The target was thioredoxin 2 from Nostoc sp.

Target sequence: MSKGVITITDAEFESEVLKAEQPVLVYFWASWCGPCQLMSPLINLAANTYSDRLKVVKLEIDPNPTTVKKYKVEGVPALRLVKGEQILDSTEGVISKDKLLSFLDTHLNNN

Starting antibody Fv, numbered sequentially along each chain: VH: EVQLVQSGAEVKKPGESLKISCKGSGYTFTDYAIGWVRQMPGKGLEWMGIISPSLGWTRYSPSFQGQVTISADKSITTAYLQWSSLKASDTAMYYCARWVLPGDDIYWGQGTLVTVSS VL: DIVMTQTPLSSPVTLGQPASISCRSSQSLENLDGISLLSWLQQRPGQPPRLLIYDGSNRLSGVPDRFSGSGAGTDFTLKISRVEAEDVGVYYCMQSRSDHYTFGGGTKVEIK

Predicted complex (target, then binder):
């Protein structure tokens, strides 16, 4: 079990995401999603690399339709970078390591 | 016990429509996707596509996109595979499966034999 | 599409002897952690398929240890160390790296 990536459900979404003090990267995945198996190592990497300024959670789509609908997720793998109720950025589909790090750096680098 | 029970064998003529079913029981239907696999007589397995019953999302193999329709009715825990106009080349065994990857078992239906001949 | 090529097409084997089945993919099946997204399935005569091996080499619970998977990237092997009568059937490799899965053409294992 990765200590840097927290598995959540619709029931835990408010406490783990909306009320979090840090920005939260929400990773949407499915047990039948081949490309999601390419993304999991990258999500773990992000959790470790940004451990001081980013909370990372993952949510399986099939049993958790409420959060999926809230963020208008239309396919997996998908990412939503959020702070409170605000969506800072989003992706859908597999992205490269460099693209993920650039995506996060755009929003997490304080000057 | 997880079970997937498919509708019975079909004998059809080219040009006819057909909808075969796959009823799941023994688990929460909307928590898992259902996939369809074709096996033509004496041939290997072909992945046709998959549906998420909770979200209604489908994904098709390119070979089957536009050739069949995969659907589900979650109120009766049933998935469907449908043709609007059958061809003789659609003659095959069709399996449904509760699809989970990786590391978990896949639960299969017993198969539905479809025979299309004039 | 990721093309999966199996050899041989048929493997007649004397009872108690080993069998070896090869699977080759048209592109690498590895993820970033070096895990190959390759599964092996068994289909006994008249039955639906059954998952045996996932991630290249991991046996599913209840699969006998005479089945072993090896290989990485694009080149994979399923071995049966001592073929038993119940092992008769067709074996398929399957990739799960892409949005749509593809199978190898199958290898028939039979007792001669």

All structures and binding outcomes here were computed predictions, not experimental measurements.

The first design changed heavy-chain valine 100 to histidine, light-chain aspartate 33 to glutamate and light-chain serine 98 to phenylalanine. It was predicted to bind more weakly than the parent sequence and was dropped. The histidine gained a hydrogen bond to target Glu60, while both light-chain positions kept their contacts. However, heavy-chain Leu101 and light-chain Asn31 lost hydrogen bonds to the target backbone, and heavy-chain Trp99 left target Trp32, which may have outweighed the gain.

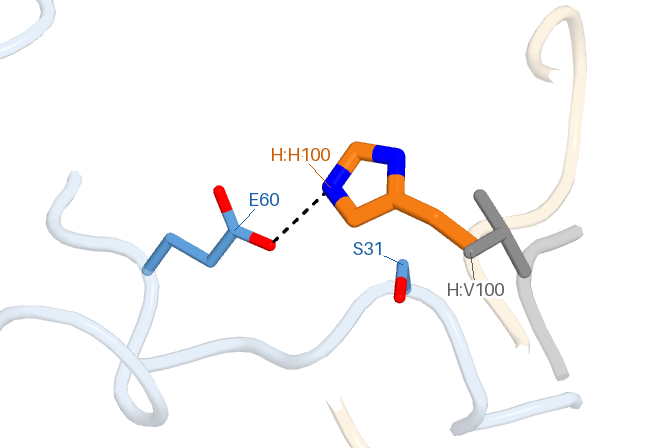
Heavy-chain valine 100 to histidine beside target Ser31 and Glu60, with the old side chain gray, the new one orange and target residues blue. Throughout, dashed lines are the polar contacts of just the one model drawn; the discussion ignores those that don't recur across predictions.

After heavy-chain leucine 101 to tyrosine, predicted binding remained comparable, and leucine stayed. Tyrosine kept the backbone hydrogen bond with target Ser31 and reached target Gln37, but light-chain Ser96 lost its hydrogen bonds to that glutamine, suggesting an even trade.

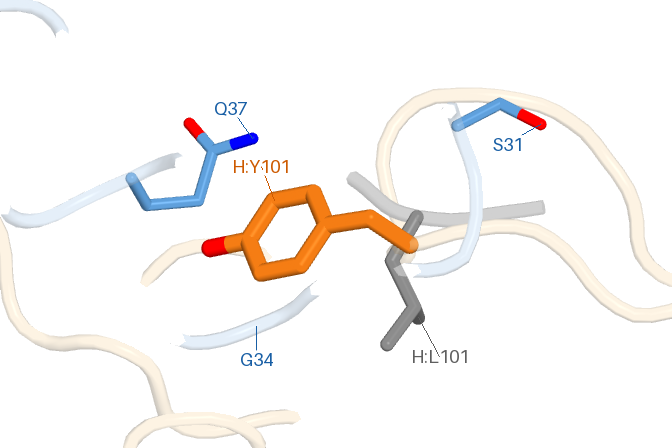
Heavy-chain leucine 101 to tyrosine, with target Ser31, Gly34 and Gln37.

Light-chain aspartate 99 to asparagine was predicted to be slightly beneficial and entered the parent sequence. Both residues rested against target Pro35. A neutral amide may suit that nonpolar ring better than a carboxylate, which is costlier to strip of water.

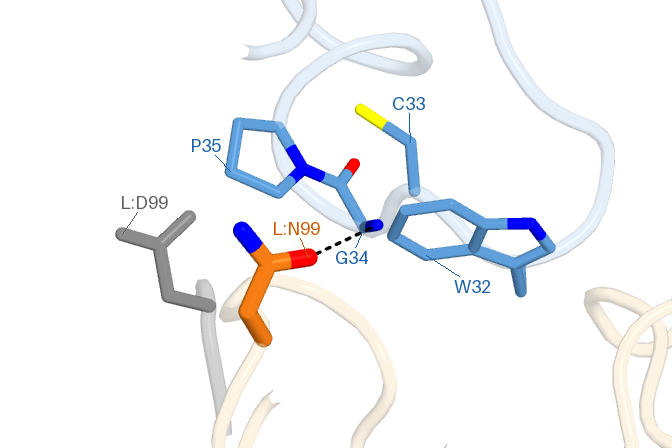
Light-chain aspartate 99 to asparagine, with target Trp32 through Pro35.

A design combining heavy-chain valine 100 to tyrosine, light-chain asparagine 31 to phenylalanine and light-chain aspartate 33 to valine was predicted to bind about as well as the parent sequence and was not kept. Phenylalanine exchanged a hydrogen bond to the target's Gln37 backbone for contact with target Gln37, Leu38 and Pro41, while the new valine lost touch with Pro41. Tyrosine met target Ser31, as its predecessor had.

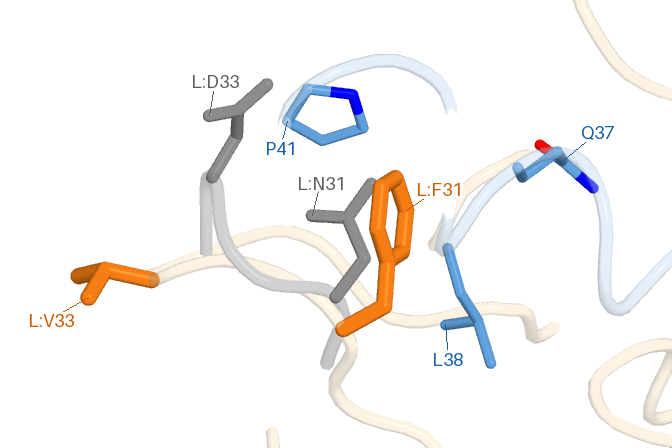
Light-chain asparagine 31 to phenylalanine and aspartate 33 to valine, with target Gln37, Leu38 and Pro41.

After the heavy-chain mutations alanine 33 to phenylalanine, tryptophan 57 to lysine and leucine 101 to phenylalanine, predicted binding deteriorated sharply, and the design was discarded. All three original residues had touched target Trp32. The new complex could not be placed reliably, so its contacts offered no explanation.

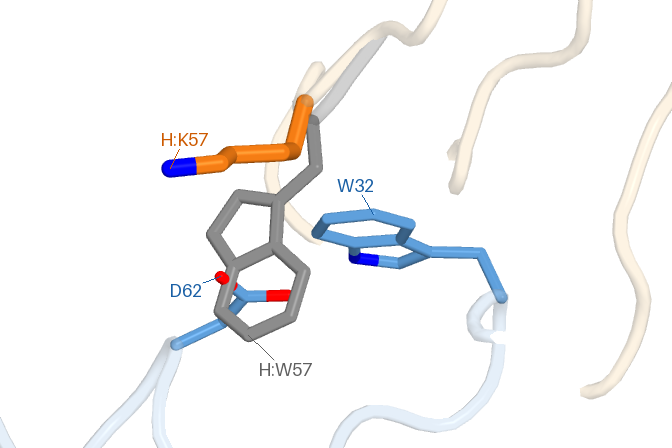
Heavy-chain tryptophan 57 to lysine, with target Trp32 and Asp62 and the old binder overlaid on the new pose.

On its own, heavy-chain tryptophan 57 to alanine was predicted to be highly detrimental and was rejected. The tryptophan had covered target Trp32, Ile61, Val68 and Val73 through Gly75, whereas alanine made no lasting contact. Heavy-chain Leu55 also came away from target Pro65 and Val68. This largely hydrophobic patch appeared to need far more than a methyl group.

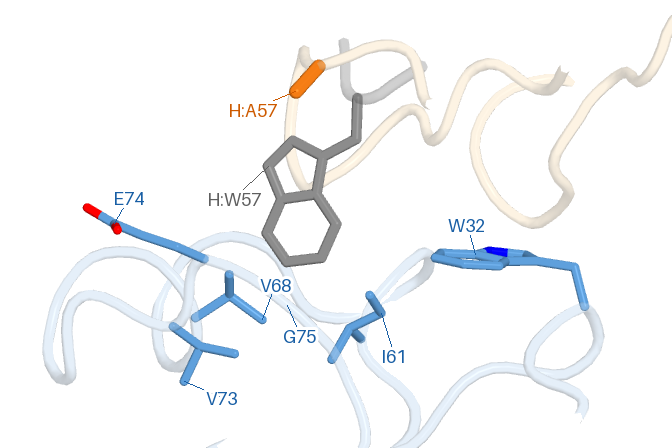
Heavy-chain tryptophan 57 to alanine, with target Trp32, Ile61, Val68 and Val73 through Gly75.

The next design changed heavy-chain serine 54 to arginine, heavy-chain leucine 101 to tyrosine and light-chain arginine 97 to tyrosine. Its computed binding was far weaker, so the parent sequence stood. Both heavy-chain positions kept their hydrogen bonds, and light-chain Tyr97 still met target Leu38. However, heavy-chain Tyr101 lacked leucine's contacts with target Trp32 and Cys33, and heavy-chain Leu55 and Trp57 both lost target Val68. Because heavy-chain Tyr101 had earlier been neutral alone, the other mutations or the combination were likelier causes.

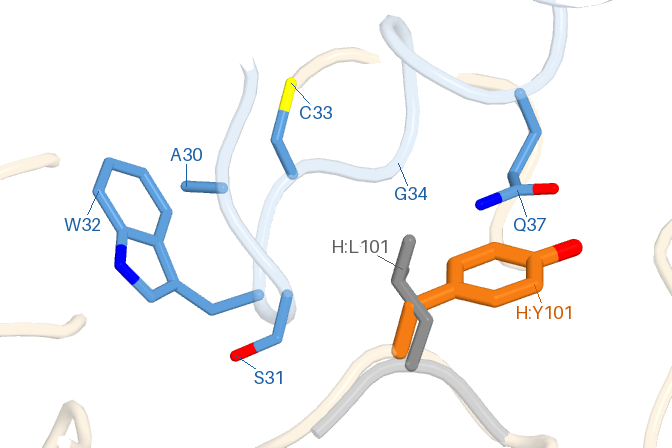
Heavy-chain leucine 101 to tyrosine, with target Ala30 through Gly34 and Gln37.

With heavy-chain aspartate 31 to serine, valine 100 to threonine and leucine 101 to alanine, modelled binding remained comparable, and none was adopted. Serine still touched target Pro63, while threonine only grazed target Ser31. Alanine gave up leucine's backbone hydrogen bond and most of its packing. New contacts from light-chain Asn31 to target Leu38 and Pro41 may have compensated.

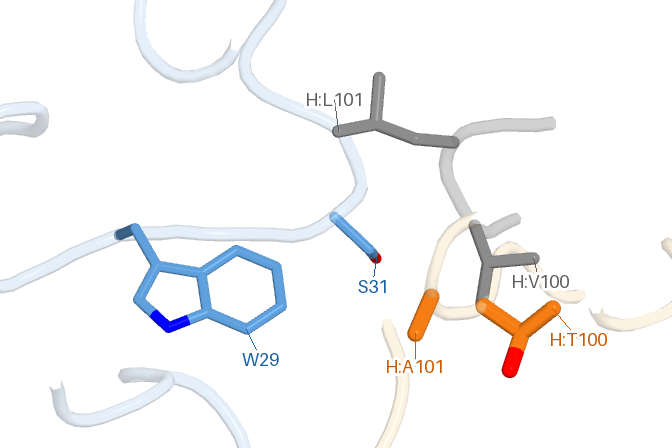
Heavy-chain leucine 101 to alanine and valine 100 to threonine, with target Trp29 and Ser31 and the old binder overlaid on the new pose.

Together, heavy-chain proline 102 to arginine, light-chain asparagine 31 to arginine and light-chain serine 96 to alanine were predicted to be beneficial, and all were carried forward. Heavy-chain Arg102 reached target Gln37, where proline had made no stable contact in the parent sequence. Both light-chain positions kept their hydrogen bonds to that glutamine, and light-chain Arg31 also lay against target Pro41. Fuller coverage of this helix may have helped, though no single mutation could be credited.

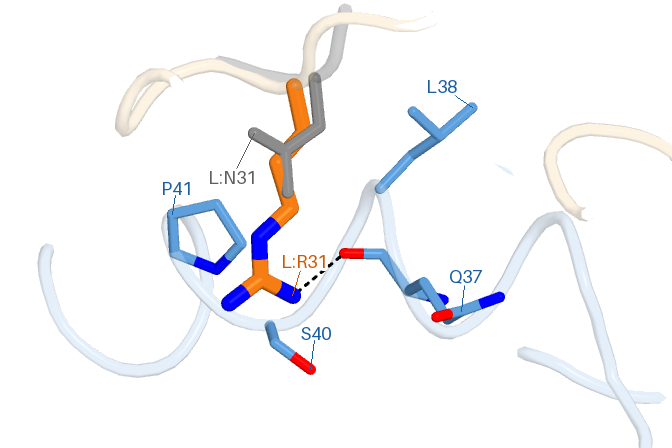
Light-chain asparagine 31 to arginine, with target Gln37, Leu38, Ser40 and Pro41.

A design with heavy-chain threonine 30 to tyrosine, heavy-chain leucine 55 to tryptophan and light-chain asparagine 99 to methionine was predicted to bind far more weakly than the parent sequence and was set aside. Tyrosine stayed peripheral, tryptophan added a hydrogen bond to the target's Ile61 backbone and contact with its Lys69, and methionine added target Trp32 and Cys33. These gains did not explain the result, although heavy-chain Trp57 lost target Val68, perhaps through crowding.

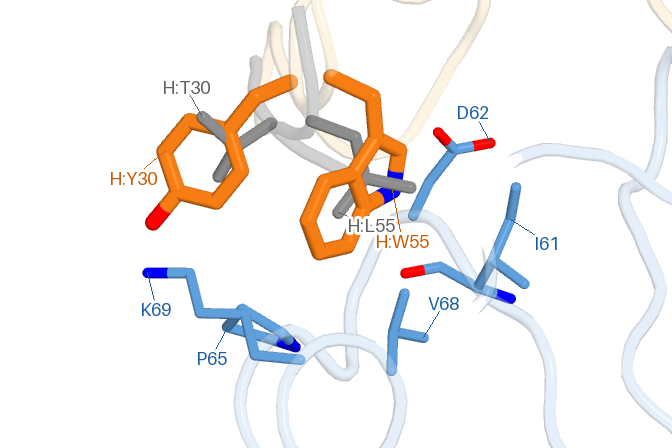
Heavy-chain leucine 55 to tryptophan and threonine 30 to tyrosine, with target Ile61, Asp62, Pro65, Val68 and Lys69.

After light-chain histidine 100 to aspartate, predicted binding improved slightly, and the mutation was kept. Neither residue made lasting contact with the target, but neighbouring light-chain Asn99 gained a hydrogen bond to the backbone of target Gly34. The effect was probably indirect, through the shape of the CDR-L3 loop.

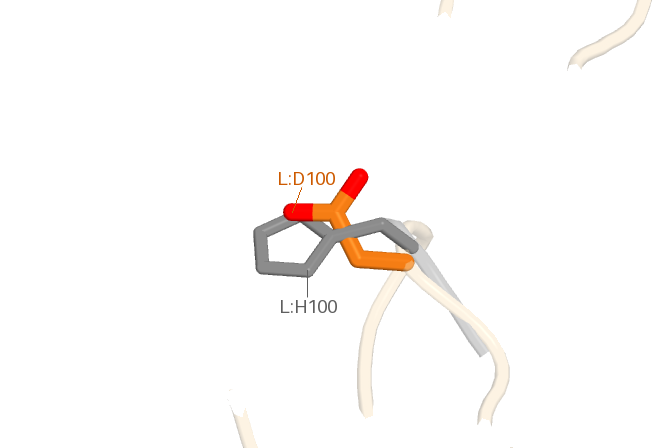
Light-chain histidine 100 to aspartate, with no target residue near enough to draw.

Reverting light-chain arginine 31 to asparagine was predicted to be neutral, and arginine stayed. Asparagine kept the hydrogen bond to the target's Gln37 backbone but lost target Pro41. This suggested that the earlier triple mutation owed little to this arginine.

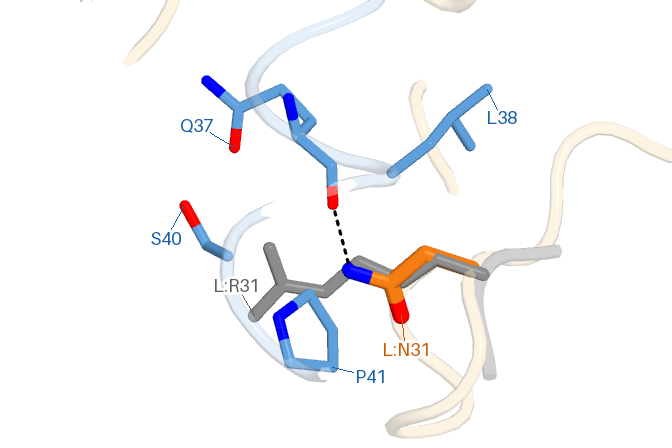
Light-chain arginine 31 to asparagine, with target Gln37, Leu38, Ser40 and Pro41.

Reverting light-chain asparagine 99 to aspartate gave weaker predicted binding than the parent sequence, which was retained. Both residues bonded to target Gly34 and touched target Pro35, though light-chain Leu37 lost target Leu38. The result again suggested that negative charge was unwelcome at this position, perhaps more so beside light-chain Asp100.

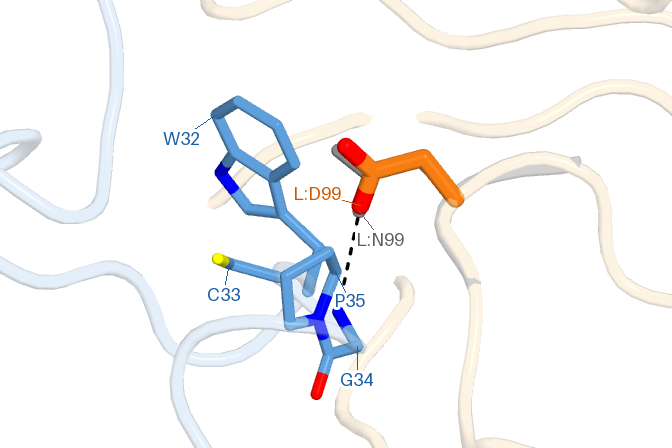
Light-chain asparagine 99 to aspartate, with target Trp32 through Pro35.

After heavy-chain valine 100 to threonine, computed binding remained comparable, and valine stayed. The similarly sized but more polar threonine only brushed target Ser31, which valine had contacted. Heavy-chain Arg102 shifted from target Gln37 to target Trp29 and Ser31, suggesting that CDR-H3 could rearrange at little cost.

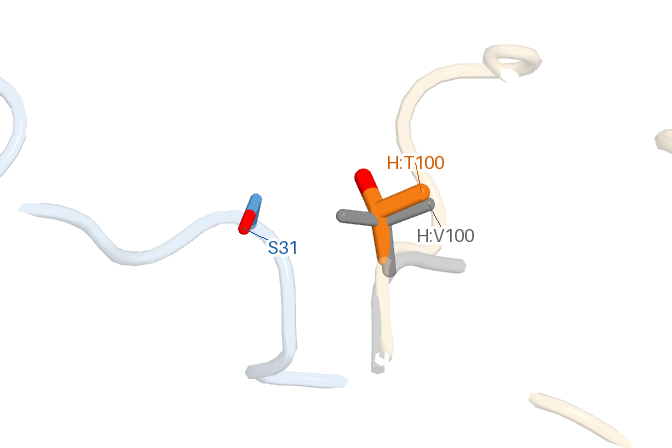
Heavy-chain valine 100 to threonine, with target Ser31.

The best design carried heavy-chain Arg102 and light-chain Arg31, Ala96, Asn99 and Asp100. It was predicted to bind far better than the start, with a confidently modelled interface.

Final sequence: VH: EVQLVQSGAEVKKPGESLKISCKGSGYTFTDYAIGWVRQMPGKGLEWMGIISPSLGWTRYSPSFQGQVTISADKSITTAYLQWSSLKASDTAMYYCARWVLRGDDIYWGQGTLVTVSS VL: DIVMTQTPLSSPVTLGQPASISCRSSQSLERLDGISLLSWLQQRPGQPPRLLIYDGSNRLSGVPDRFSGSGAGTDFTLKISRVEAEDVGVYYCMQARSNDYTFGGGTKVEIK

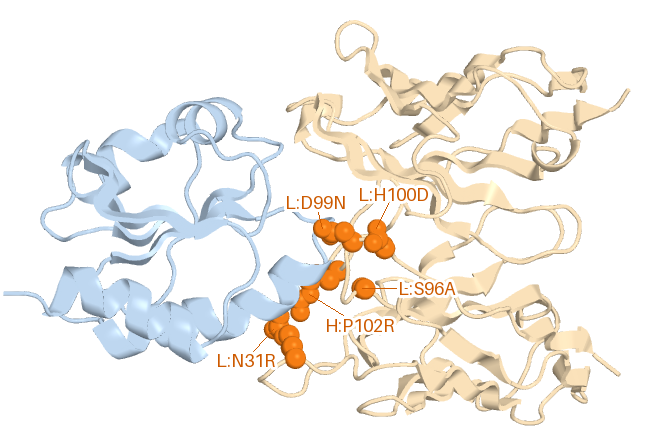
The final complex, with the target pale blue, the binder pale orange and side chains differing from the start as orange spheres.

The predictions favored a large aromatic at heavy-chain 57, with Leu55 beside it, over the target's Ile61 and Val68 patch. The best design also kept heavy-chain Ala33, Ile50 and Trp99 around target Trp32, and small polar heavy-chain Ser52 and Ser54 bonded to target Asp62. Near target Gly34 and Pro35, neutral asparagine was preferred at light-chain 99, helped slightly by Asp100 next door. At target Gln37, heavy-chain Arg102 and light-chain Ala96 were favored as part of a group, while light-chain 31 accepted arginine or asparagine. Heavy-chain 100 and 101 tolerated several substitutions without gain. The predictions argued against removing heavy-chain Trp57, placing aspartate at light-chain 99 and, less certainly because they were tested only in combinations, adding bulk at heavy-chain 33, 54 or 55.